Side-chain edits in an antibody Fv designed against ParE

The target was the plasmid stabilization system protein ParE from an unclassified Imperialibacter, possibly a single domain of it. The site spanned two helices and the neighbouring strands.

Target sequence: MTFEVVIKPDAERDISESAIWYEKKVTGLGRDFLDALETMFLRLETRPLIYQPRYKLVRMAKLKRFPFCVHFTIEKEKIIVHAVLHTKKSPRIWLKRQK

Starting heavy and light variable domains: VH: QVQLQESGPGLVKPSETLSLTCTVSGGSISSSRYTWGWIRQPPGKGLEWIGSIYHGESIYYNPSLKSRVTISVDTSKNQFSLKMNSMTAADTAVYYCARLNHRGLGGILSPPRPDNYYWGQGTLVTVSS VL: QSALTQPPSVSGAPGQRVAISCTGSSANIGGGIVVHWYQQLPRTAPKLLIYGFGDRPSGVPDRFSGSQSGTSASLVITGLQPEDEADYFCQSFDVLERAVVFGTGTKVTVL

In silico complex, binder last:
């Protein structure tokens, strides 16, 4: 079964802000961050169930080379990405997005 | 495979509302993987993005046009539409609908497949008194 | 609305190399955002020519190549052919304006 990744607006903002931040620190690092996310999204499209639920069916996947986690749920054939947050940030941030 | 076709009036009077519809065949607008957008090109000039919509989720508008543009989706007819209020002569252009492949980021993350980018043939809209 | 800056025109003889620059800002190309390129023949819709980091769709000759670095991208045409005479547009996304941005366009003339 192949899943479809859907990025919610708040997660889109998370990604954009982080990519710009990294690129300002080191030229090319913003692109490296986006590449890592794309690799993760491709993995989620094929094997999302290897990431166990943490709370209210929300799952977390950590990027390989960056201290960020993708927070997502699975709805039928869709991977709903609610947030992309630094690993030190509280999970409560994305919980408020879940209304 | 996927085909997009614009339809609507070719002539609009100043101050009136433009209404265009894009009919999609060979694919579904319900897919949340794709973004569907409207782009225009004044005669002899460059391309201007008007706005884009995920099916039912996110709508992005060109900030310079945002106050007078609405984009909507009719999944039962596999169509998405553009309404633009208060048309002026400066709005005379070829209007294109397009499938733009991005995951809700307006193109920031692109899958590596070129078949995710399709344009309609375009329709000329003239604003004339 | 912001636009990506391109030279208005470039020209070359058949067989020559031409390059088209596309310059943006830290909010688009400079943030690592991918750049796509479109070819537009007269009175036709734009056609995707280069996507992502220089990938070509099936049917696009390998004489077309794209690259990006810093706040700029470049389209290079080697072995210029008469049929390459067209308008070329770059496209990216501006994350601050949350807007799709197109380049100003470059007319390629084959001498």

Numbering ran sequentially along each chain, not by an antibody convention. On the target, a strand carried Glu4 to Ile7, the first helix ran from Pro9 to Glu23, and the second from Gly30 to Glu45. All structures and binding outcomes were computed, not measured. Each candidate was built on the running best, initially the starting design, and compared with it.

(1) The variant combining heavy Arg103His with light Gly31Arg and Gly32Val was predicted to bind worse and was dropped. Heavy Arg103, in CDR-H3, had lain against target Ile7 and formed salt bridges with Glu38 and Glu45, while the CDR-L1 glycines only grazed the helices. Histidine is shorter and mostly uncharged, so it probably could not replace those bridges. However, the complex was not modelled reliably, and the edits could not be separated.

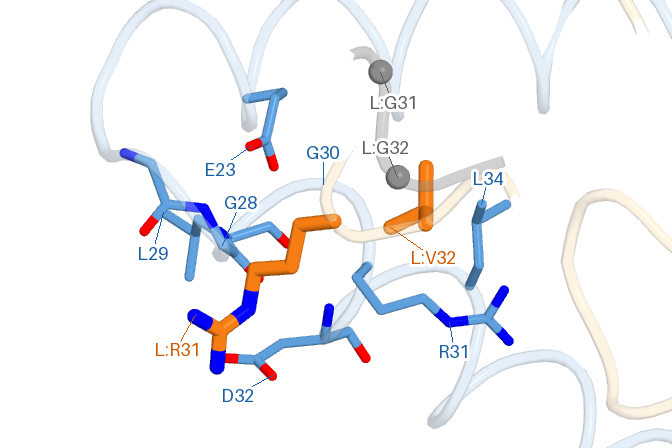
Light Gly31Arg and Gly32Val, laid onto the earlier pose near target Glu23, Arg31 and Leu34, with old side chains gray, new ones orange and target residues blue. The close-ups each come from a single predicted structure, whose polar contacts are dashed; the text goes by what most predictions agree on, which may be fewer bonds.

(2) With heavy Gly104Lys, predicted binding worsened. This CDR-H3 glycine had only brushed target Glu12. Although lysine could in principle pair with that acid, no dependable pose emerged. The loop may have needed the small size or flexibility of glycine.

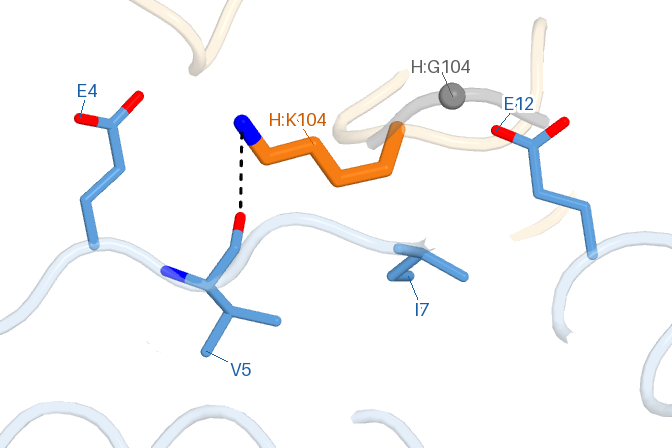
Heavy Gly104Lys with target Glu4, Val5, Ile7 and Glu12.

(3) Heavy Arg103Gly with light Gly30Asn and Arg98Phe was computed to be unfavorable. The edits removed the arginines that paired with target Glu38 and Glu45 (heavy 103) and Glu12 (light 98, in CDR-L3). Light Gly30 had scarcely reached target Glu23. The lost charge pairs were a plausible cause, but the variant could not be placed with confidence.

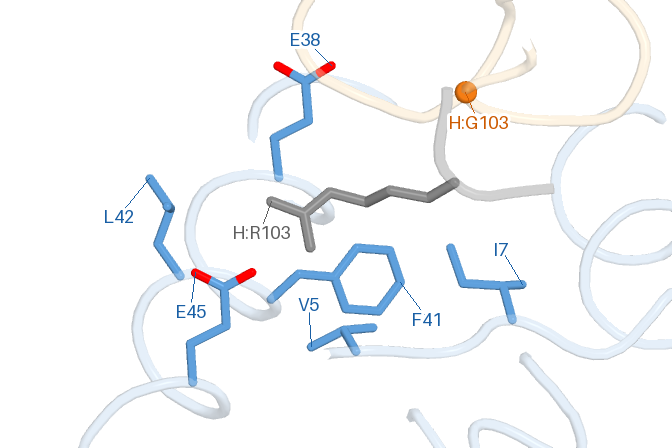
Heavy Arg103Gly with target Ile7, Glu38, Phe41 and Glu45.

(4) The heavy Leu109Lys edit seemed to hurt predicted binding. The CDR-H3 leucine had rested on target Phe41, and the lysine variant found no reliable pose. A charged amine was presumably a poor fit for this hydrophobic patch, despite the acids nearby.

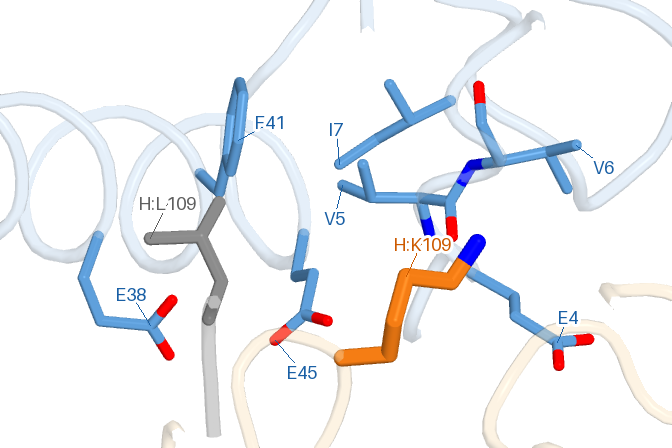
Heavy Leu109Lys, laid onto the earlier pose, with target Ile7, Glu38, Phe41 and Glu45.

(5) Relative to the running best, heavy Ser32Asn with heavy Arg103Ser lowered predicted affinity. Ser32, in CDR-H1, had hydrogen-bonded through its backbone to target Glu4 and touched Val6. Asparagine could in principle keep a backbone bond, whereas serine at 103 had neither the reach nor the charge for salt bridges. That made the second edit the likelier cause, although the pose was too uncertain to tell.

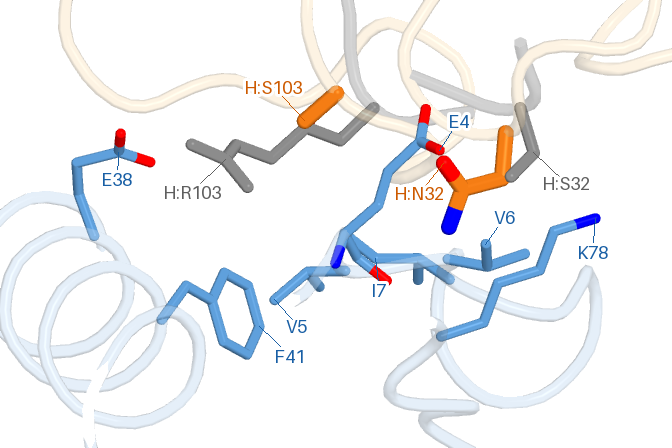
Heavy Ser32Asn and Arg103Ser, laid onto the earlier pose, with target Glu4, Val6, Ile7 and Glu38.

(6) The heavy Ile108Leu variant showed neither gain nor loss in predicted binding and was not kept. The CDR-H3 isoleucine had lightly touched target Ser16 and Leu34. Leucine packed against Leu34, but the salt bridge from heavy Arg33 to target Glu45 disappeared, perhaps offsetting that contact.

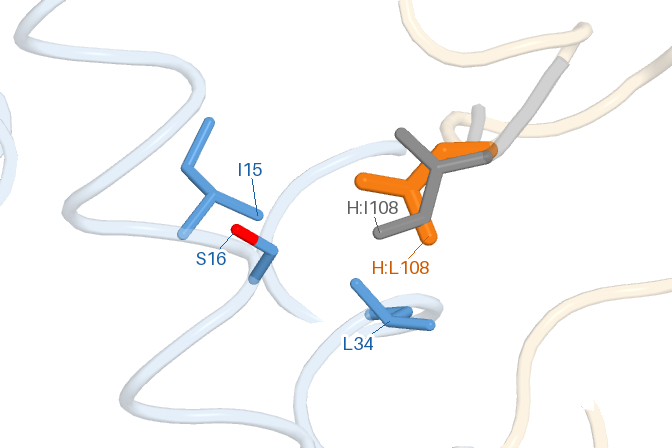
Heavy Ile108Leu with target Ile15, Ser16 and Leu34.

(7) With heavy Arg103Tyr, predicted binding worsened. Here the arginine was replaced alone, and the model no longer settled on a pose. Tyrosine offered bulk for packing on target Ile7 but no charge for Glu38 and Glu45, suggesting that size was not enough.

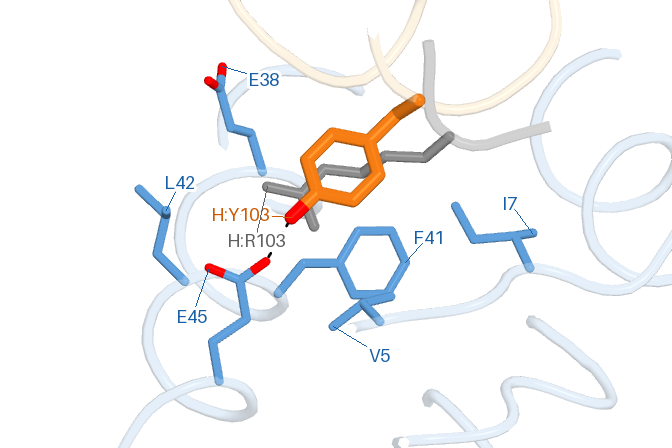
Heavy Arg103Tyr with target Ile7, Glu38, Phe41 and Glu45.

(8) Heavy Arg103His with light Ser26Thr and Gly32Asp was computed to be unfavorable. In CDR-L1, Ser26 had made only glancing contact with target Ile20, and Gly32 with Glu23, Arg31 and Leu34. Aspartate might have been repelled by Glu23, but the missing heavy Arg103 could equally have accounted for the result. No trustworthy pose was obtained.

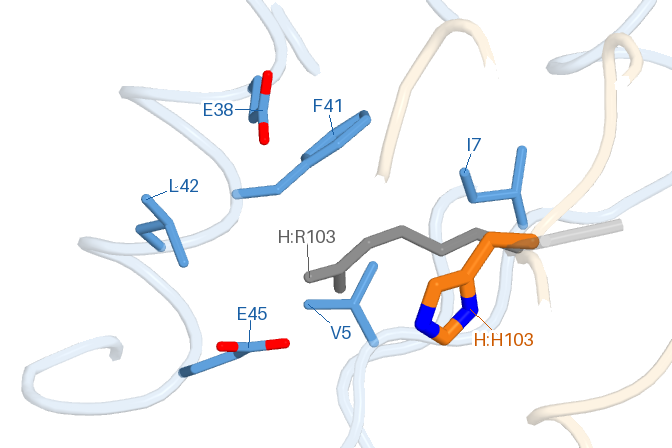
Heavy Arg103His with target Ile7, Glu38, Phe41 and Glu45.

(9) The heavy edits Ser32Tyr, Arg103Met and Gly106Val together seemed to hurt predicted binding. Methionine kept much of arginine's length without its charge. Tyrosine added bulk beside target Glu4 and Val6, and valine may have stiffened CDR-H3 at a position that had no stable contact. With the binder's placement unresolved, none could be singled out.

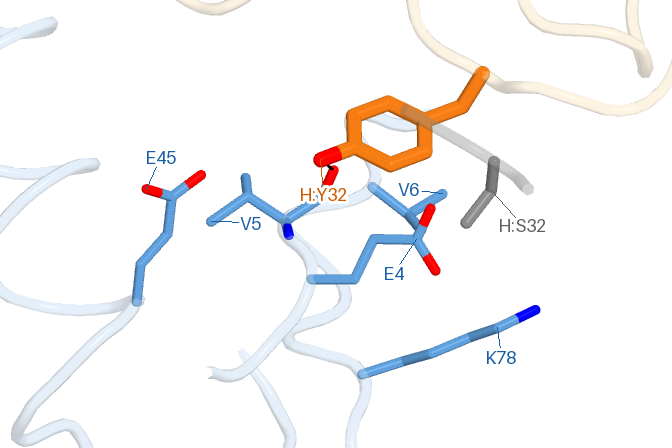
Heavy Ser32Tyr with target Glu4, Val5, Val6 and Lys78.

(10) Relative to the running best, light Gly32Val raised predicted affinity and was carried forward. Where glycine had hardly made contact, valine packed against target Ala19, Ile20, Glu23, Gly30 and Leu34. It apparently filled a largely nonpolar hollow between the helices, outweighing the loss of the hydrogen bond from heavy Tyr60 to target Glu12. The same edit had been present in candidate 1, where its companions presumably masked the benefit.

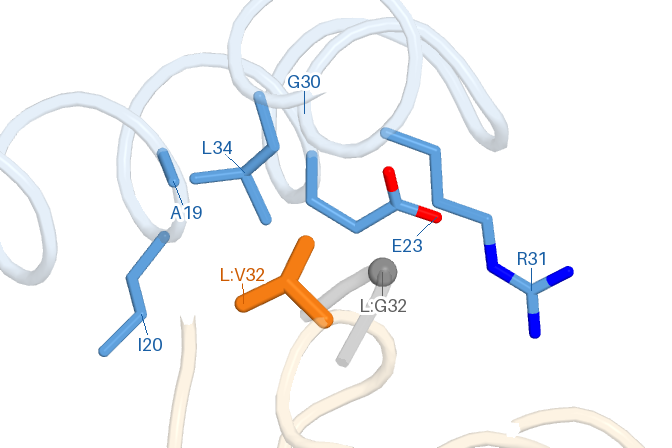
Light Gly32Val with target Ala19, Ile20, Glu23, Gly30 and Leu34.

(11) The heavy Arg103Tyr variant, now carrying light Val32, was predicted to bind worse and was dropped. Arginine had packed on target Ile7 and Glu38 and bridged to Glu38 and Glu45. Tyrosine kept none of this and merely skimmed Glu12. Better light-chain packing evidently did not make the arginine dispensable.

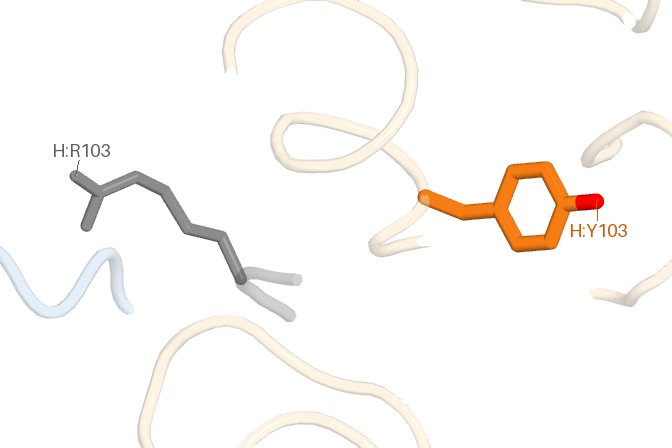
Heavy Arg103Tyr, with the old binder laid onto the new pose and no target residue close enough to be drawn.

(12) With heavy Glu57Gly, heavy Ile108Val and light Val32Gly, predicted binding worsened. The edits removed a CDR-H2 salt bridge to target Lys8, shortened a side chain resting on Ser16 and Leu34, and took away the valine between the helices. No convincing pose remained. The reversion probably contributed, given candidate 10, but the other edits were not isolated.

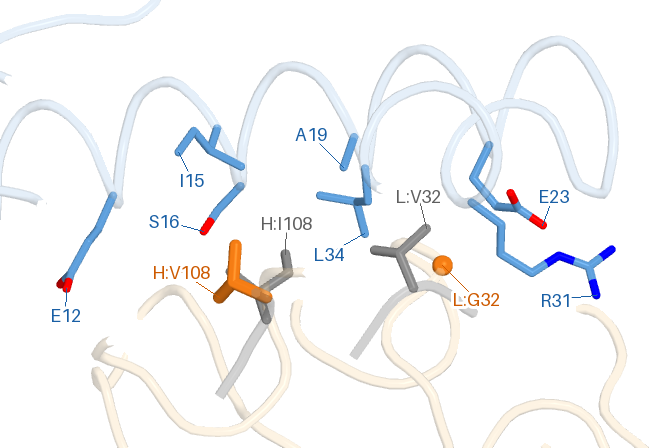
Light Val32Gly and heavy Ile108Val with target Ser16, Ala19, Glu23 and Leu34.

(13) The heavy CDR-H3 combination Ile108Val, Ser110Phe and Pro111Arg was computed to be favorable and became the running best. Neither Ser110 nor Pro111 had held a stable contact. Phe110 packed against target Ile15, Leu34, Leu37, Glu38 and Phe41, whereas Arg111 only grazed Arg31 and Val108 gave up the isoleucine's contacts. Elsewhere, heavy Tyr60 regained its bond to target Glu12, and heavy Leu109 reached Ser16. An aromatic ring on this mostly hydrophobic surface was an appealing explanation, but the gain belonged to the set.

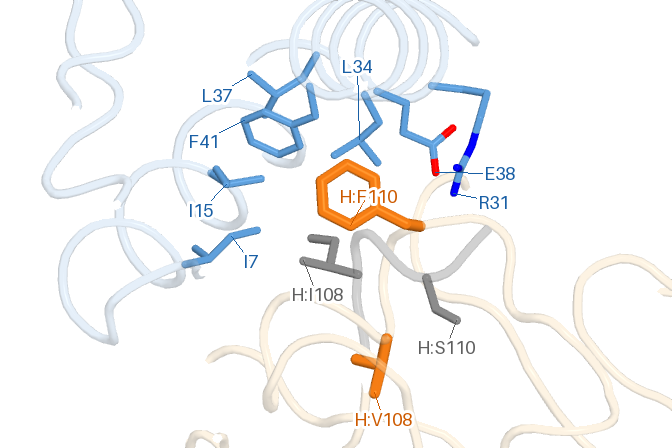
Heavy Ser110Phe and Ile108Val with target Ile15, Leu34, Leu37, Glu38 and Phe41.

(14) The heavy edits Ser32Asn, Tyr54Ile and His55Trp together seemed to hurt predicted binding. Asn32 preserved serine's contacts with target Glu4, Val5 and Val6. In CDR-H2, however, Ile54 lost tyrosine's hydrogen bond to the target Ile7 backbone, and Trp55 lost histidine's packing on Val6 and Lys78 and its bond to Lys78. The cost therefore probably lay in CDR-H2, where the exposed strand appeared to need well-placed polar partners.

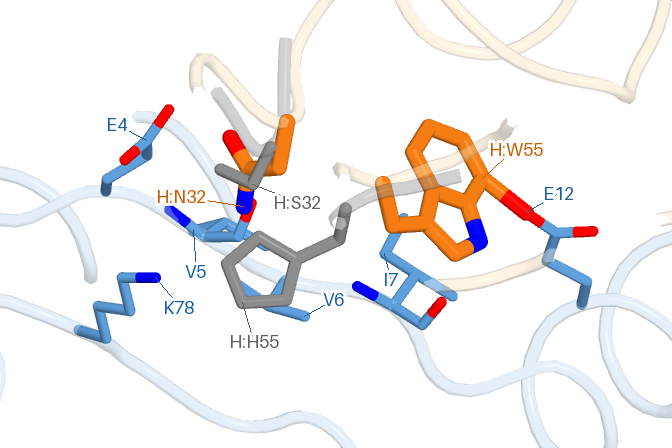
Heavy Ser32Asn and His55Trp with target Glu4, Val5, Val6 and Lys78.

(15) Relative to the running best, heavy His55Asn with light Arg98Gln raised predicted affinity, and both were kept. Asn55 retained the packing on target Val6 and the hydrogen bond to Lys78. Light Arg98 had bridged to target Glu12 but sat close to the like charge of Arg13. Glutamine gave up the bridge and instead hydrogen-bonded to Arg13 and the Pro9 backbone, plausibly relieving repulsion. Nearby packing also shifted: heavy Tyr54, Tyr60 and Val108 gained contacts, while heavy Leu109 and light Val95 lost some. Neither edit was tested alone.

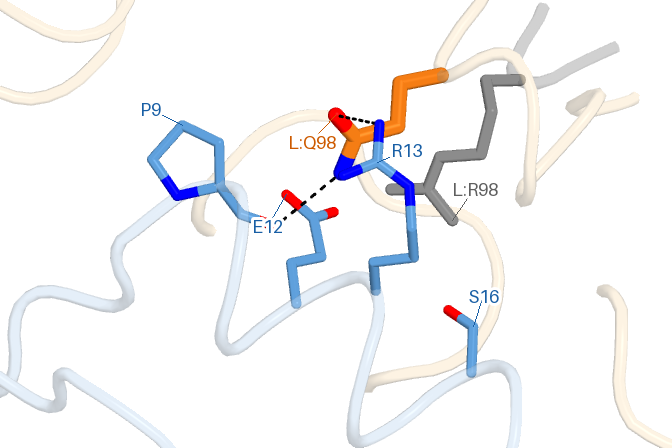
Light Arg98Gln with target Pro9, Glu12, Arg13 and Ser16.

(16) The variant combining heavy Tyr117Gly with light Val32Pro and Leu96Arg was predicted to bind far worse and was dropped. Light Pro32 kept most of valine's packing, losing target Gly30. In CDR-L3, Leu96 had rested on target Glu17 and bonded through its backbone to Arg13. Arg96 held neither contact, perhaps being repelled by Arg13, and light Gln98 lost its bond to target Pro9. Heavy 117 made no stable target contact before or after, so any effect there was probably indirect. The contacts did not fully explain so large a decline.

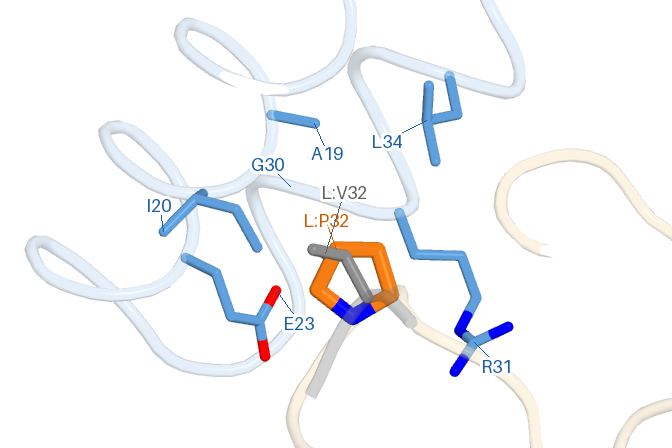
Light Val32Pro with target Ala19, Ile20, Glu23, Gly30 and Leu34.

The overall best was candidate 15, carrying heavy His55Asn, Ile108Val, Ser110Phe and Pro111Arg with light Gly32Val and Arg98Gln. It was predicted to bind far better than the starting design, with moderate confidence in the modelled interface.

Final sequences: VH: QVQLQESGPGLVKPSETLSLTCTVSGGSISSSRYTWGWIRQPPGKGLEWIGSIYNGESIYYNPSLKSRVTISVDTSKNQFSLKMNSMTAADTAVYYCARLNHRGLGGVLFRPRPDNYYWGQGTLVTVSS VL: QSALTQPPSVSGAPGQRVAISCTGSSANIGGVIVVHWYQQLPRTAPKLLIYGFGDRPSGVPDRFSGSQSGTSASLVITGLQPEDEADYFCQSFDVLEQAVVFGTGTKVTVL

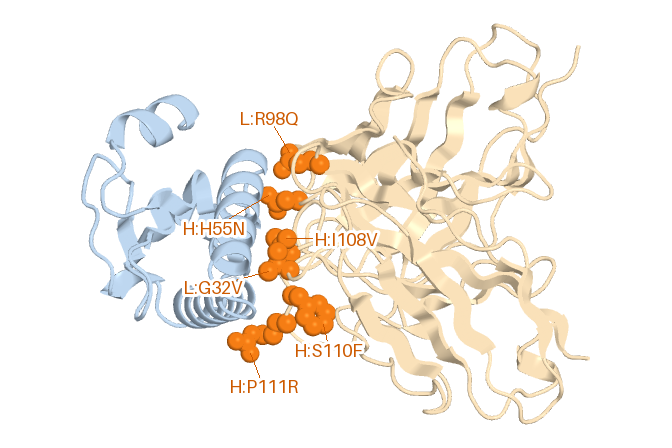
The final complex, with the target pale blue, the binder pale orange and side chains that differ from the start as orange spheres.

The predictions most clearly favored arginine at heavy 103, facing target Ile7 and the acidic second helix, and a small branched hydrophobe, valine, at light 32 between the helices. They also favored hydrophobic residues at heavy 108 to 110, although Phe110 arrived with other edits and its packing was not consistently seen in the final model.

Along the target's strands and adjoining loop, the favored partners were polar: heavy Ser32 at Glu4 and Val5, Tyr54 at the Ile7 backbone, Asn55 at Lys78 and Glu57 at Lys8. On the first helix, heavy Tyr60 and the CDR-H3 backbone bonded to target Glu12, while neutral light Leu96 and Gln98 accommodated target Arg13.

The predictions argued against replacing heavy Arg103 or placing lysine at heavy 104 or 109. More tentatively, since the evidence came from combined edits, they disfavored bulky nonpolar replacements at heavy 54 and 55 and positive charge beside target Arg13.